# Mutating a minibinder against a Chloroflexota phospholipase C/D domain protein

The target was a phospholipase C/D domain-containing protein from Chloroflexota.

Target sequence: MPNLPAHINLAMQTADVLQHPNLEAHLGYYLLGSTSPDIRVITRQSRELYHFTDLDFQHVGTGVAGMFGAHPELRDTGGLDGPTRAFVAGYITHLLADETYIFHLFRPYFGNRDVFEDATTGRLLDRALQLDLDREVWQRVGGWLENVEFAPERVHVDFLELGSLSKWRDWVFEVVNRGFTWNRLRFMARRIAAGDEEHPVIELVDEFLDRIPESLERIYDVVPREKVDDFKTRAVDSLVNAVGEYLD

Starting binder: NKDMLLDLYFQREELTWMFDSIEKAVKSGKTSPEEIIRQIKEFIGMLRMFIKALDEFIESLLQ

In silico complex, binder last:
């Protein structure tokens, strides 16, 4: 699934297509909204609490439907103020981009045992592709976040506690401001290991990092670049349609 | 060395969130003992990885 810089970039591409006044007026809320389903990193709560579906969903859009089913007041844009409306629009972009990634990249390649016999290798290389997507846009995203405003108290979404959202804002700015490094893959690998210091992924990440750029090129030998480009196109099309419909 | 320090920073932040989650689970009285134990065991494993990363950082400074 895309990480914070890639999510922000897809959200910004969507906003550029739509040219919607509410997104322009409340850009910081929109961009932070595009990261906020991942707040579970801080809260340590289940994925379903923030993404409104598990990973075996049947259709792209399942999470958005789940969010509006659980919180129907968020569907009524006329009842929301500008910051909250823009935040929810960003939240929609994240849910759809995740599901598009899972459908078109994860399930066909990284989660496919005919492609990766060793499931741990597939999981690590999935994270490495996600990080390469972030690398492409990291500096640009940093530039956008530098100039936006986001006050957590202006966001009125029942399932997001103010204290958690304040910490999440600080984390997003800190991560982006520290810049890109391939060494971030170690952080992602440790989450795969989940406290098992003997987990095979620990050696795999060392080998991967030791052999960049060759190790990265091996991913694109298995997951063709045109399929990654197809994912990006499908994501933006889906996001534009859904956000445009949401905002009218 | 700067990349190692950044990695240590990320591990420290994650350990903090894990401990906060364990504390919240214990104080709530609504989380099963089995789930609390699972979280503590995960925390201990991540803490051991952090100690190992600190040892590696020391070695890098000695070179």
């Amino acid at each position: 699934m895309p990480n914070l810089p890639a999510h922000i970039n897809l959200a910004m591409q969507t906003a550029d297509v739509l040219q919607h006044p509410n997104l322009e007026a409340h850009l910081g809320y929109y961009l932070l909204g595009s990261t906020s389903p991942d707040i579970r990193v801080i809260t340590r709560q289940s994925r379903e609490l923030y993404h409104f579906t598990d990973l075996d969903f049947q259709h792209v859009g399942t999470g958005v439907a789940g969010m509006f089913g659980a919180h129907p007041e968020l569907r009524d844009t006329g009842g929301l103020d500008g910051p909250t409306r823009a935040f929810v629009a960003g939240y929609i972009t994240h849910l759809l981009a995740d599901e598009t990634y899972i459908f078109h990249l994860f399930r066909p390649y990284f989660g496919n045992r005919d492609v990766f016999e060793d499931a741990t290798t597939g999981r690590l290389l999935d994270r490495a592709l996600q990080l390469d997507l972030d690398r492409e846009v990291w500096q640009r995203v940093g530039g956008w976040l530098e100039n936006v405003e986001f006050a957590p108290e202006r966001v009125h979404v029942d399932f997001l506690e103010l204290g958690s959202l304040s910490k999440w804002r600080d984390w997003v700015f800190e991560v982006v401001n520290r810049g890109f490094t391939w060494n971030r893959l170690r952080f992602m690998a440790r989450r795969i290991a989940a406290g098992d210091e003997e987990h095979p992924v620990i050696e795999l990440v060392d080998e991967f990092l030791d052999r960049i750029p060759e190790s990265l090129e091996r991913i694109y030998d298995v997951v063709p670049r045109e399929k990654v480009d197809d994912f990006k196109t499908r994501a933006v099309d889906s996001l534009v349609n859904a956000v445009g419909e949401y905002l009218d | 060395n700067k990349d190692m320090l950044l990695d240590l920073y990320f591990q420290r932040e994650e350990l903090t969130w894990m401990f906060d989650s364990i504390e919240k689970a214990v104080k709530s009285g609504k989380t099963s003992p089995e789930e609390i134990i699972r979280q503590i065991k995960e925390f201990i494993g991540m803490l051991r990885m952090f100690i190992k990363a600190l040892d590696e950082f020391i070695e890098s400074l000695l070179q």

All structures, and all verdicts on whether binding rose, fell or held, were computed rather than measured.

## 1. Y9L, E13V and M49V

The starting binder served as the template. On its first helix, Tyr9 lay against target Glu174 and Arg178, and Glu13 against target Trp171. On its second, Met49 met target Arg190 and the Gly195–Glu197 loop. Introducing Y9L, E13V and M49V was predicted to lower binding, so the template stayed.

Leu9 only grazed Glu174, Val13 still met Trp171, and Val49 left the loop for target Arg186, Phe187 and Arg190. The binder shifted, losing the salt bridge from its Asp7 to Arg190. The shorter side chains may have seated it less well.

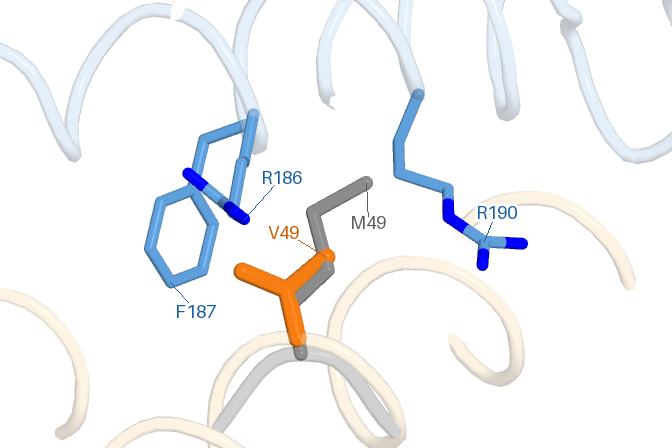
M49V near target Arg186, Phe187 and Arg190, with the old binder laid onto the new pose, the old side chain gray, the new one orange and target residues blue. Here and below, any dashes link polar atoms that lie close in one sampled model; the text goes by what most predictions agree on, which may be fewer bonds.

## 2. D7N

Binder Asp7 formed a salt bridge with target Arg190. Our model estimated that D7N greatly diminished binding.

The mutant could not be placed reliably on the target and was dropped. Asparagine is about the size of aspartate but neutral, so the negative charge was probably what mattered.

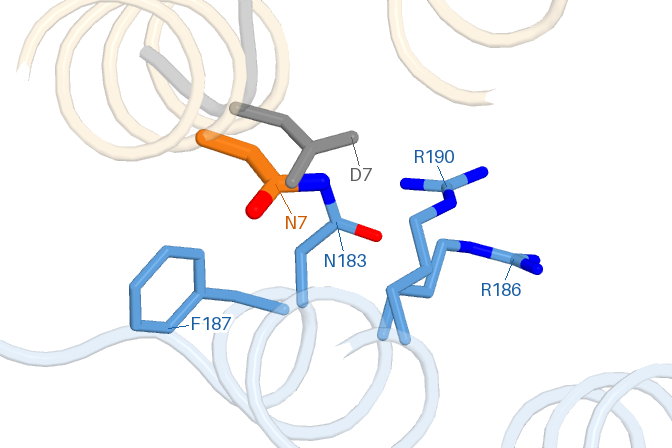
D7N with target Asn183, Arg186, Phe187 and Arg190.

## 3. G45S and M46I

Binder Gly45 brushed target Gly195 and Glu197, while Met46 rested on target Arg190 and Gly195. Per the model, binding after G45S and M46I fell far below that of the template, which was kept.

No dependable complex emerged. A side chain added at 45, or a branch near the backbone at 46, might have crowded the target loop.

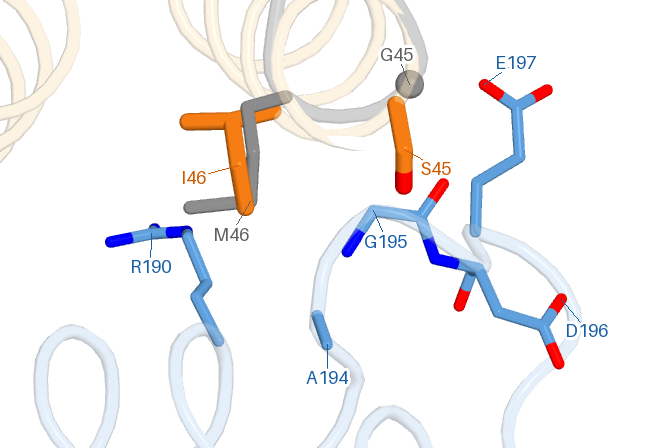
G45S and M46I laid onto the template's pose, near target Arg190 and the Ala194–Glu197 loop.

## 4. D7R and Y9L

Binder Asp7 paired with target Arg190, and Tyr9 leaned on target Glu174 and Arg178. When D7R and Y9L were modeled, they appeared to impair binding severely, and neither was kept.

The binder's position became uncertain. D7R put a positive charge opposite Arg190, so repulsion was a plausible cause, though Y9L may have contributed.

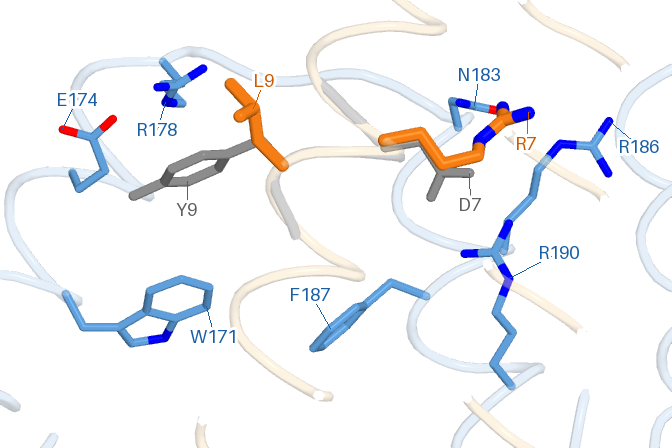
D7R and Y9L laid onto the template's pose, near target Glu174, Arg178 and Arg190.

## 5. D3T and S21D

Binder Asp3 made a backbone hydrogen bond with target Asn183, and Ser21 touched target Arg44. Of the template and the D3T/S21D mutant, the template was by far the better predicted binder.

An aspartate near Arg44 might have seemed attractive, but the mutant found no trustworthy placement. The fault could have lain with either mutation.

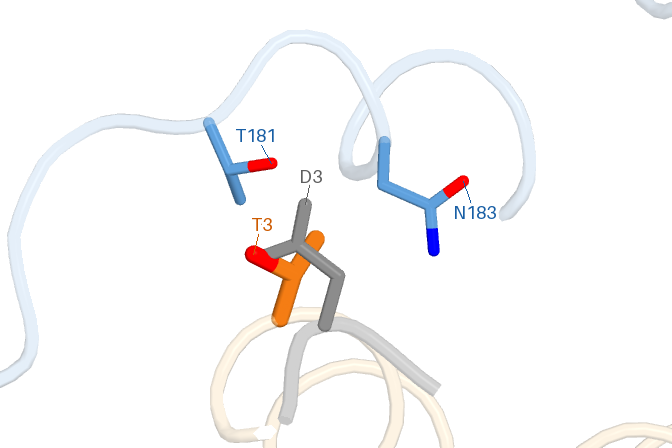
D3T with target Thr181 and Asn183.

## 6. D3T, D7L and F10V

Binder Asp3 and Asp7 engaged target Asn183 and Arg190, respectively, and Phe10 sat against target Trp171 and Phe187. Introducing D3T, D7L and F10V was predicted to lower binding sharply, leaving the template in place.

The model could not settle on a complex. Removing two negative charges and an aromatic ring probably cost both electrostatic attraction and hydrophobic contact.

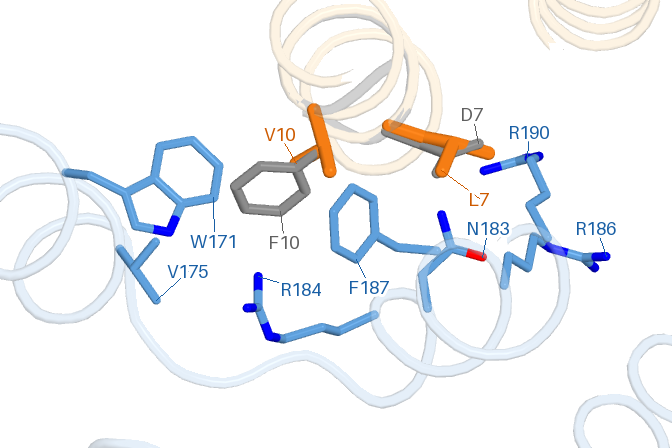
D7L and F10V laid onto the template's pose, near target Trp171, Phe187 and Arg190.

## 7. Y9E, E14Q and K24E

Binder Tyr9 contacted target Glu174 and Arg178. Glu14 formed salt bridges with target Arg44 and Arg191 and touched Phe187, while Lys24 skimmed target Glu161. Our model estimated that Y9E, E14Q and K24E diminished binding, and they were discarded.

Glu9 gained a salt bridge to Arg178, but Gln14 kept only the Phe187 contact and Glu24 had no lasting partner. Binder Phe10 also lost touch with Trp171. The new ion pair apparently did not repay these losses.

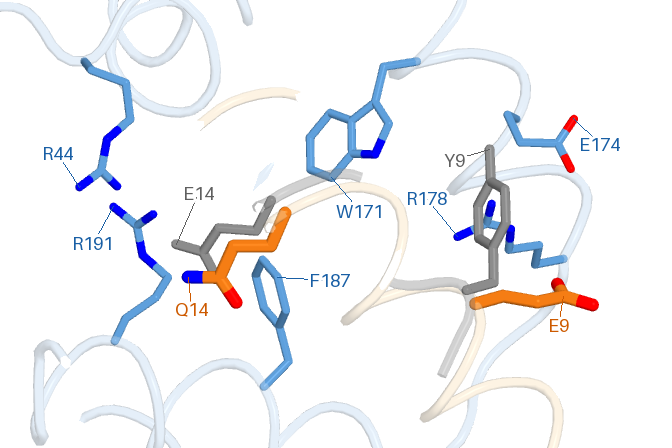
Y9E and E14Q with target Arg44, Arg178, Phe187 and Arg191.

## 8. L6I

Binder Leu6 rested against target Arg178. Per the model, binding after L6I moved upward, and this mutant became the template.

Ile6 made only light contact with target Arg178 and Thr181. The gain belonged to this mutation alone, but the contacts did not explain it.

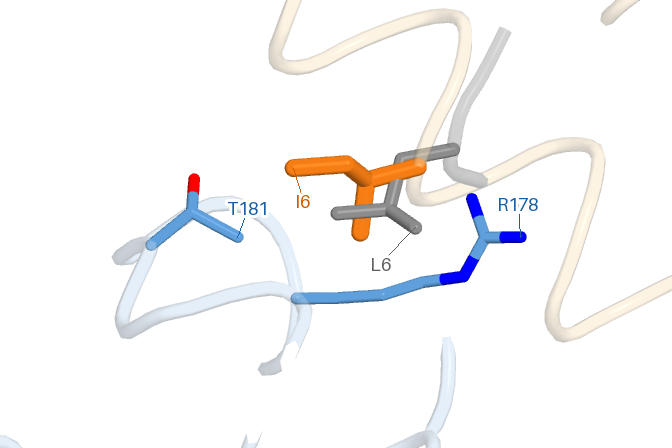
L6I with target Arg178 and Thr181.

## 9. M46D, A53S and D55K

Binder Met46 lay on target Arg190 and Gly195, Ala53 grazed Arg190, and Asp55 had no steady partner. Modeled together, M46D, A53S and D55K appeared to impair binding greatly, so the L6I template stood.

Asp46 formed a salt bridge with target Arg191, Ser53 still grazed Arg190, and Lys55 made no persistent contact. The whole binder shifted, suggesting that the new bridge came with a poorer overall fit.

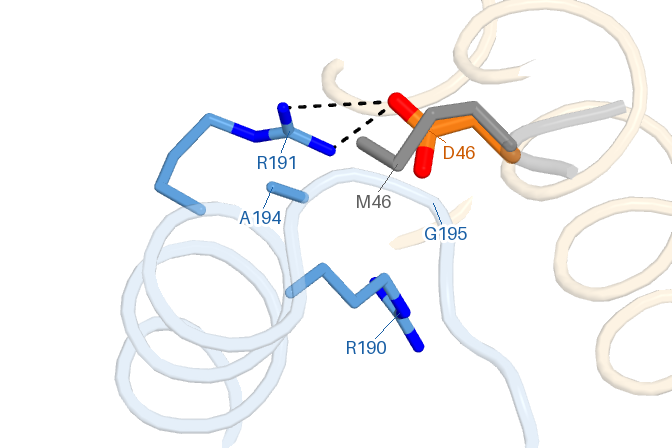
M46D with target Arg190, Arg191, Ala194 and Gly195.

## 10. D3N, D7M and Y9N

In this template, binder Asp3 hydrogen-bonded to target Thr181. Asp7 still paired with target Arg190, and Tyr9 met target Glu174 and Arg178. Between the template and the D3N/D7M/Y9N mutant, predicted binding strongly favored the template.

The mutant had no well-defined placement. As with D7N, losing the charge at 7 may have been enough.

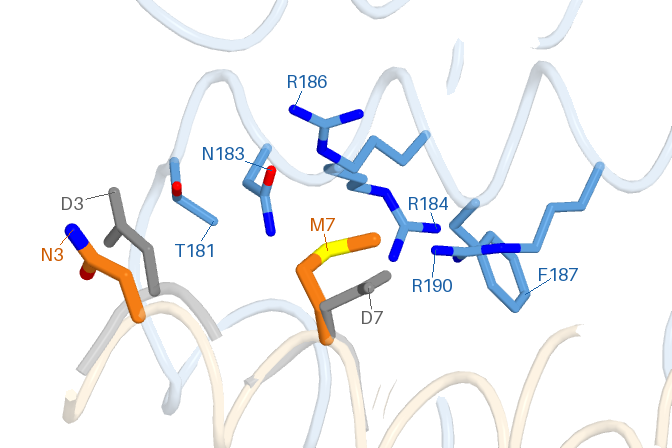
D3N and D7M laid onto the template's pose, near target Thr181, Asn183 and Arg190.

## 11. E14D and M18Q

Binder Glu14 bridged target Arg44 and Arg191 and touched Phe187, while Met18 lay against Arg44. Introducing E14D and M18Q was predicted to raise binding, and both entered the template.

Asp14 kept the salt bridges and the Phe187 contact, and added a backbone hydrogen bond with Arg44. Gln18 hydrogen-bonded to Arg44 too. Binder Glu42 lost its bridge to that arginine, and Met46 drew away from target Arg190 and Gly195. Unlike E14Q, this pair preserved the charge at 14, and its extra polar contacts may have outweighed the losses.

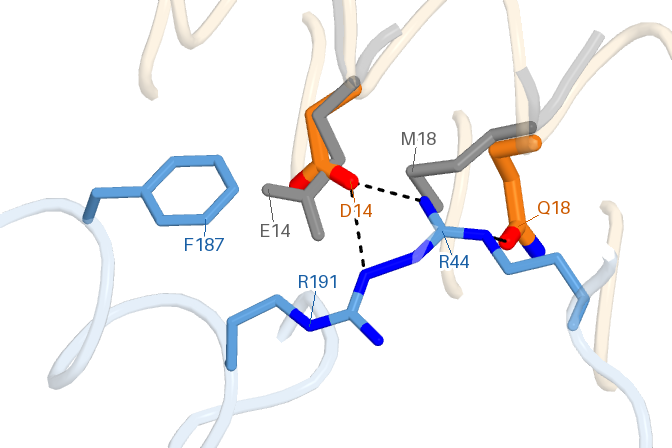
E14D and M18Q with target Arg44, Phe187 and Arg191.

## 12. D3S

Binder Asp3 hydrogen-bonded to target Thr181. Our model estimated that D3S diminished binding drastically, and it was rejected.

No reliable complex was found. Serine, like the threonine and asparagine tried here earlier, can hydrogen-bond but is neutral. The carboxylate therefore seemed important, perhaps as a stronger acceptor or for its attraction to this arginine-rich surface.

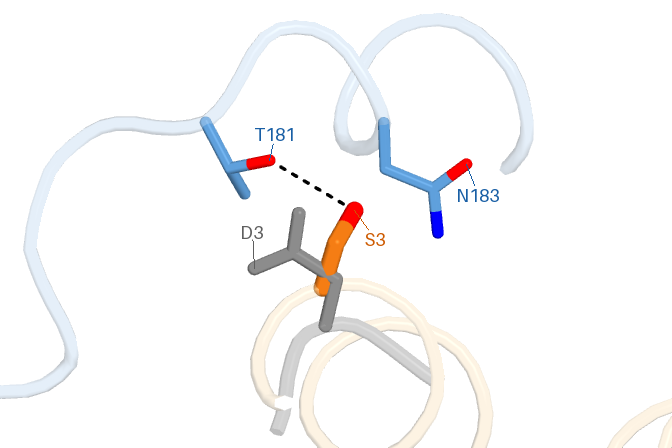
D3S with target Thr181 and Asn183.

## 13. F10L, E13V and E42D

Binder Phe10 nestled among target Trp171, Val175, Arg184 and Phe187. Glu13 touched Trp171, and Glu42 touched target Ala194. Per the model, binding after F10L, E13V and E42D moved steeply downward, so the template was retained.

The mutant's placement was unresolved. Leucine may have filled the site at 10 less well than a flat ring, though the other mutations could share the blame.

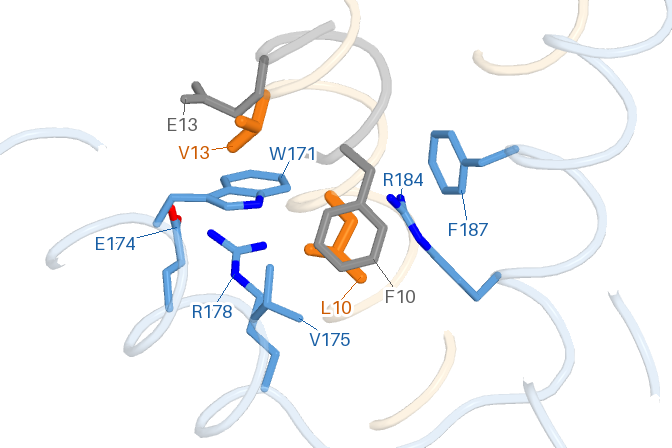
F10L and E13V with target Trp171, Val175, Arg184 and Phe187.

## 14. Y9F, F10W and M49A

Binder Tyr9 met target Glu174 and Arg178, Phe10 occupied the site between target Trp171 and Phe187, and Met49 reached target Arg190, Gly195 and Glu197. In the model, Y9F, F10W and M49A appeared to impair binding heavily, and none was carried forward.

The complex could not be predicted with confidence. Tryptophan may have been too bulky, alanine too short, or the Tyr9 hydroxyl useful.

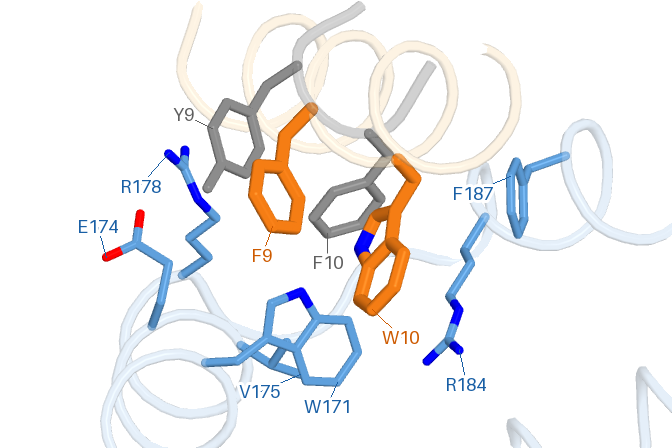
Y9F and F10W with target Trp171, Glu174, Arg178 and Phe187.

## 15. F10Y, E13D and M46N

Binder Phe10 contacted target Trp171, Val175, Arg184 and Phe187, Glu13 lay on Trp171, and Met46 only brushed target Arg44 and Gly195. Of the template and the F10Y/E13D/M46N mutant, the better predicted binder was the mutant, which was adopted.

Tyr10 kept the ring's contacts, reached target Arg178 and hydrogen-bonded to Arg184. Asp13 hydrogen-bonded to Trp171 and formed a salt bridge with Arg178, while Asn46 hydrogen-bonded to the Gly195 backbone. The hydrogen bonds from binder Asp14 and Gln18 to Arg44 disappeared, as did the contact of binder Tyr9 with target Glu174. Adding polar partners while preserving the ring probably helped, but no mutation could be credited alone.

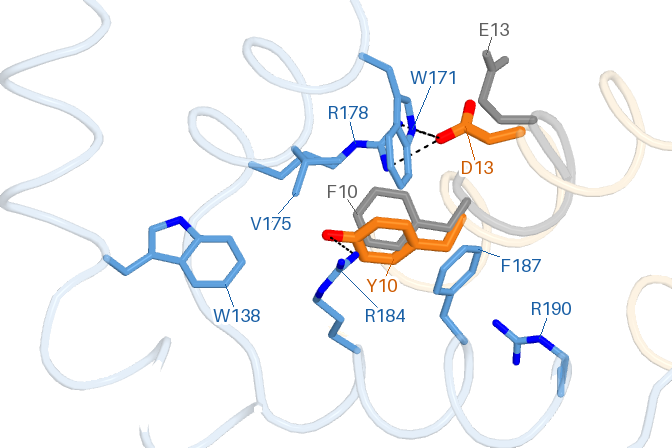
F10Y and E13D with target Trp171, Val175, Arg178, Arg184 and Phe187.

## What the predictions favored

The best design carried L6I, F10Y, E13D, E14D, M18Q and M46N, and was predicted to bind far better than the starting binder.

Final binder: NKDMLIDLYYQRDDLTWQFDSIEKAVKSGKTSPEEIIRQIKEFIGNLRMFIKALDEFIESLLQ

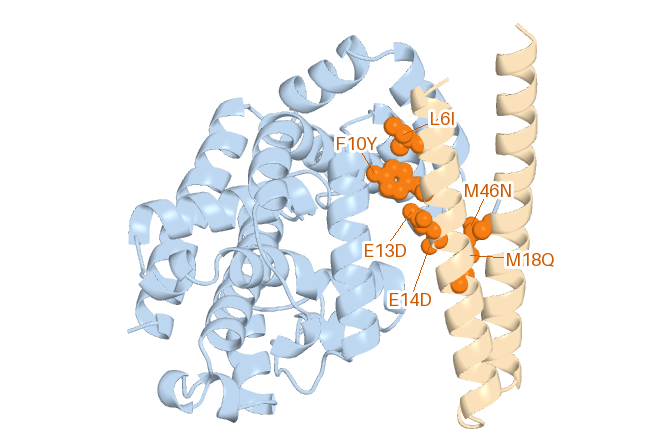
The final complex, with the target pale blue, the binder pale orange and side chains differing from the start as orange spheres.

The predictions favored acidic side chains along the binder's first helix, facing the target's arginines. The clearest cases were Asp7, paired with target Arg190, and Asp3, beside target Thr181 and Asn183, since a single neutral replacement at either was very damaging. Binder Asp14 engaged target Arg44 and Arg191, and Asp13 engaged target Arg178 and Trp171.

Among these charges, binder position 10 appeared to suit a single aromatic ring, with tyrosine adding a hydrogen bond to target Arg184. Isoleucine was preferred to leucine at 6. Binder Trp17 covered target Val41, Ile42 and Trp171, and Gln18 lay against target Arg44, though Trp17 was never varied. On the second helix, the best design met the target loop around Gly195 with a small neutral amide at 46 and a long methionine at 49.

The predictions argued against removing the charge at 3 or 7. More tentatively, because these mutations came in groups, they disfavored replacing Tyr9, putting an aliphatic residue or tryptophan at 10, losing the acid at 13 or 14, and shortening Met49. A new salt bridge was no guarantee of better predicted binding when existing contacts were lost or the binder shifted.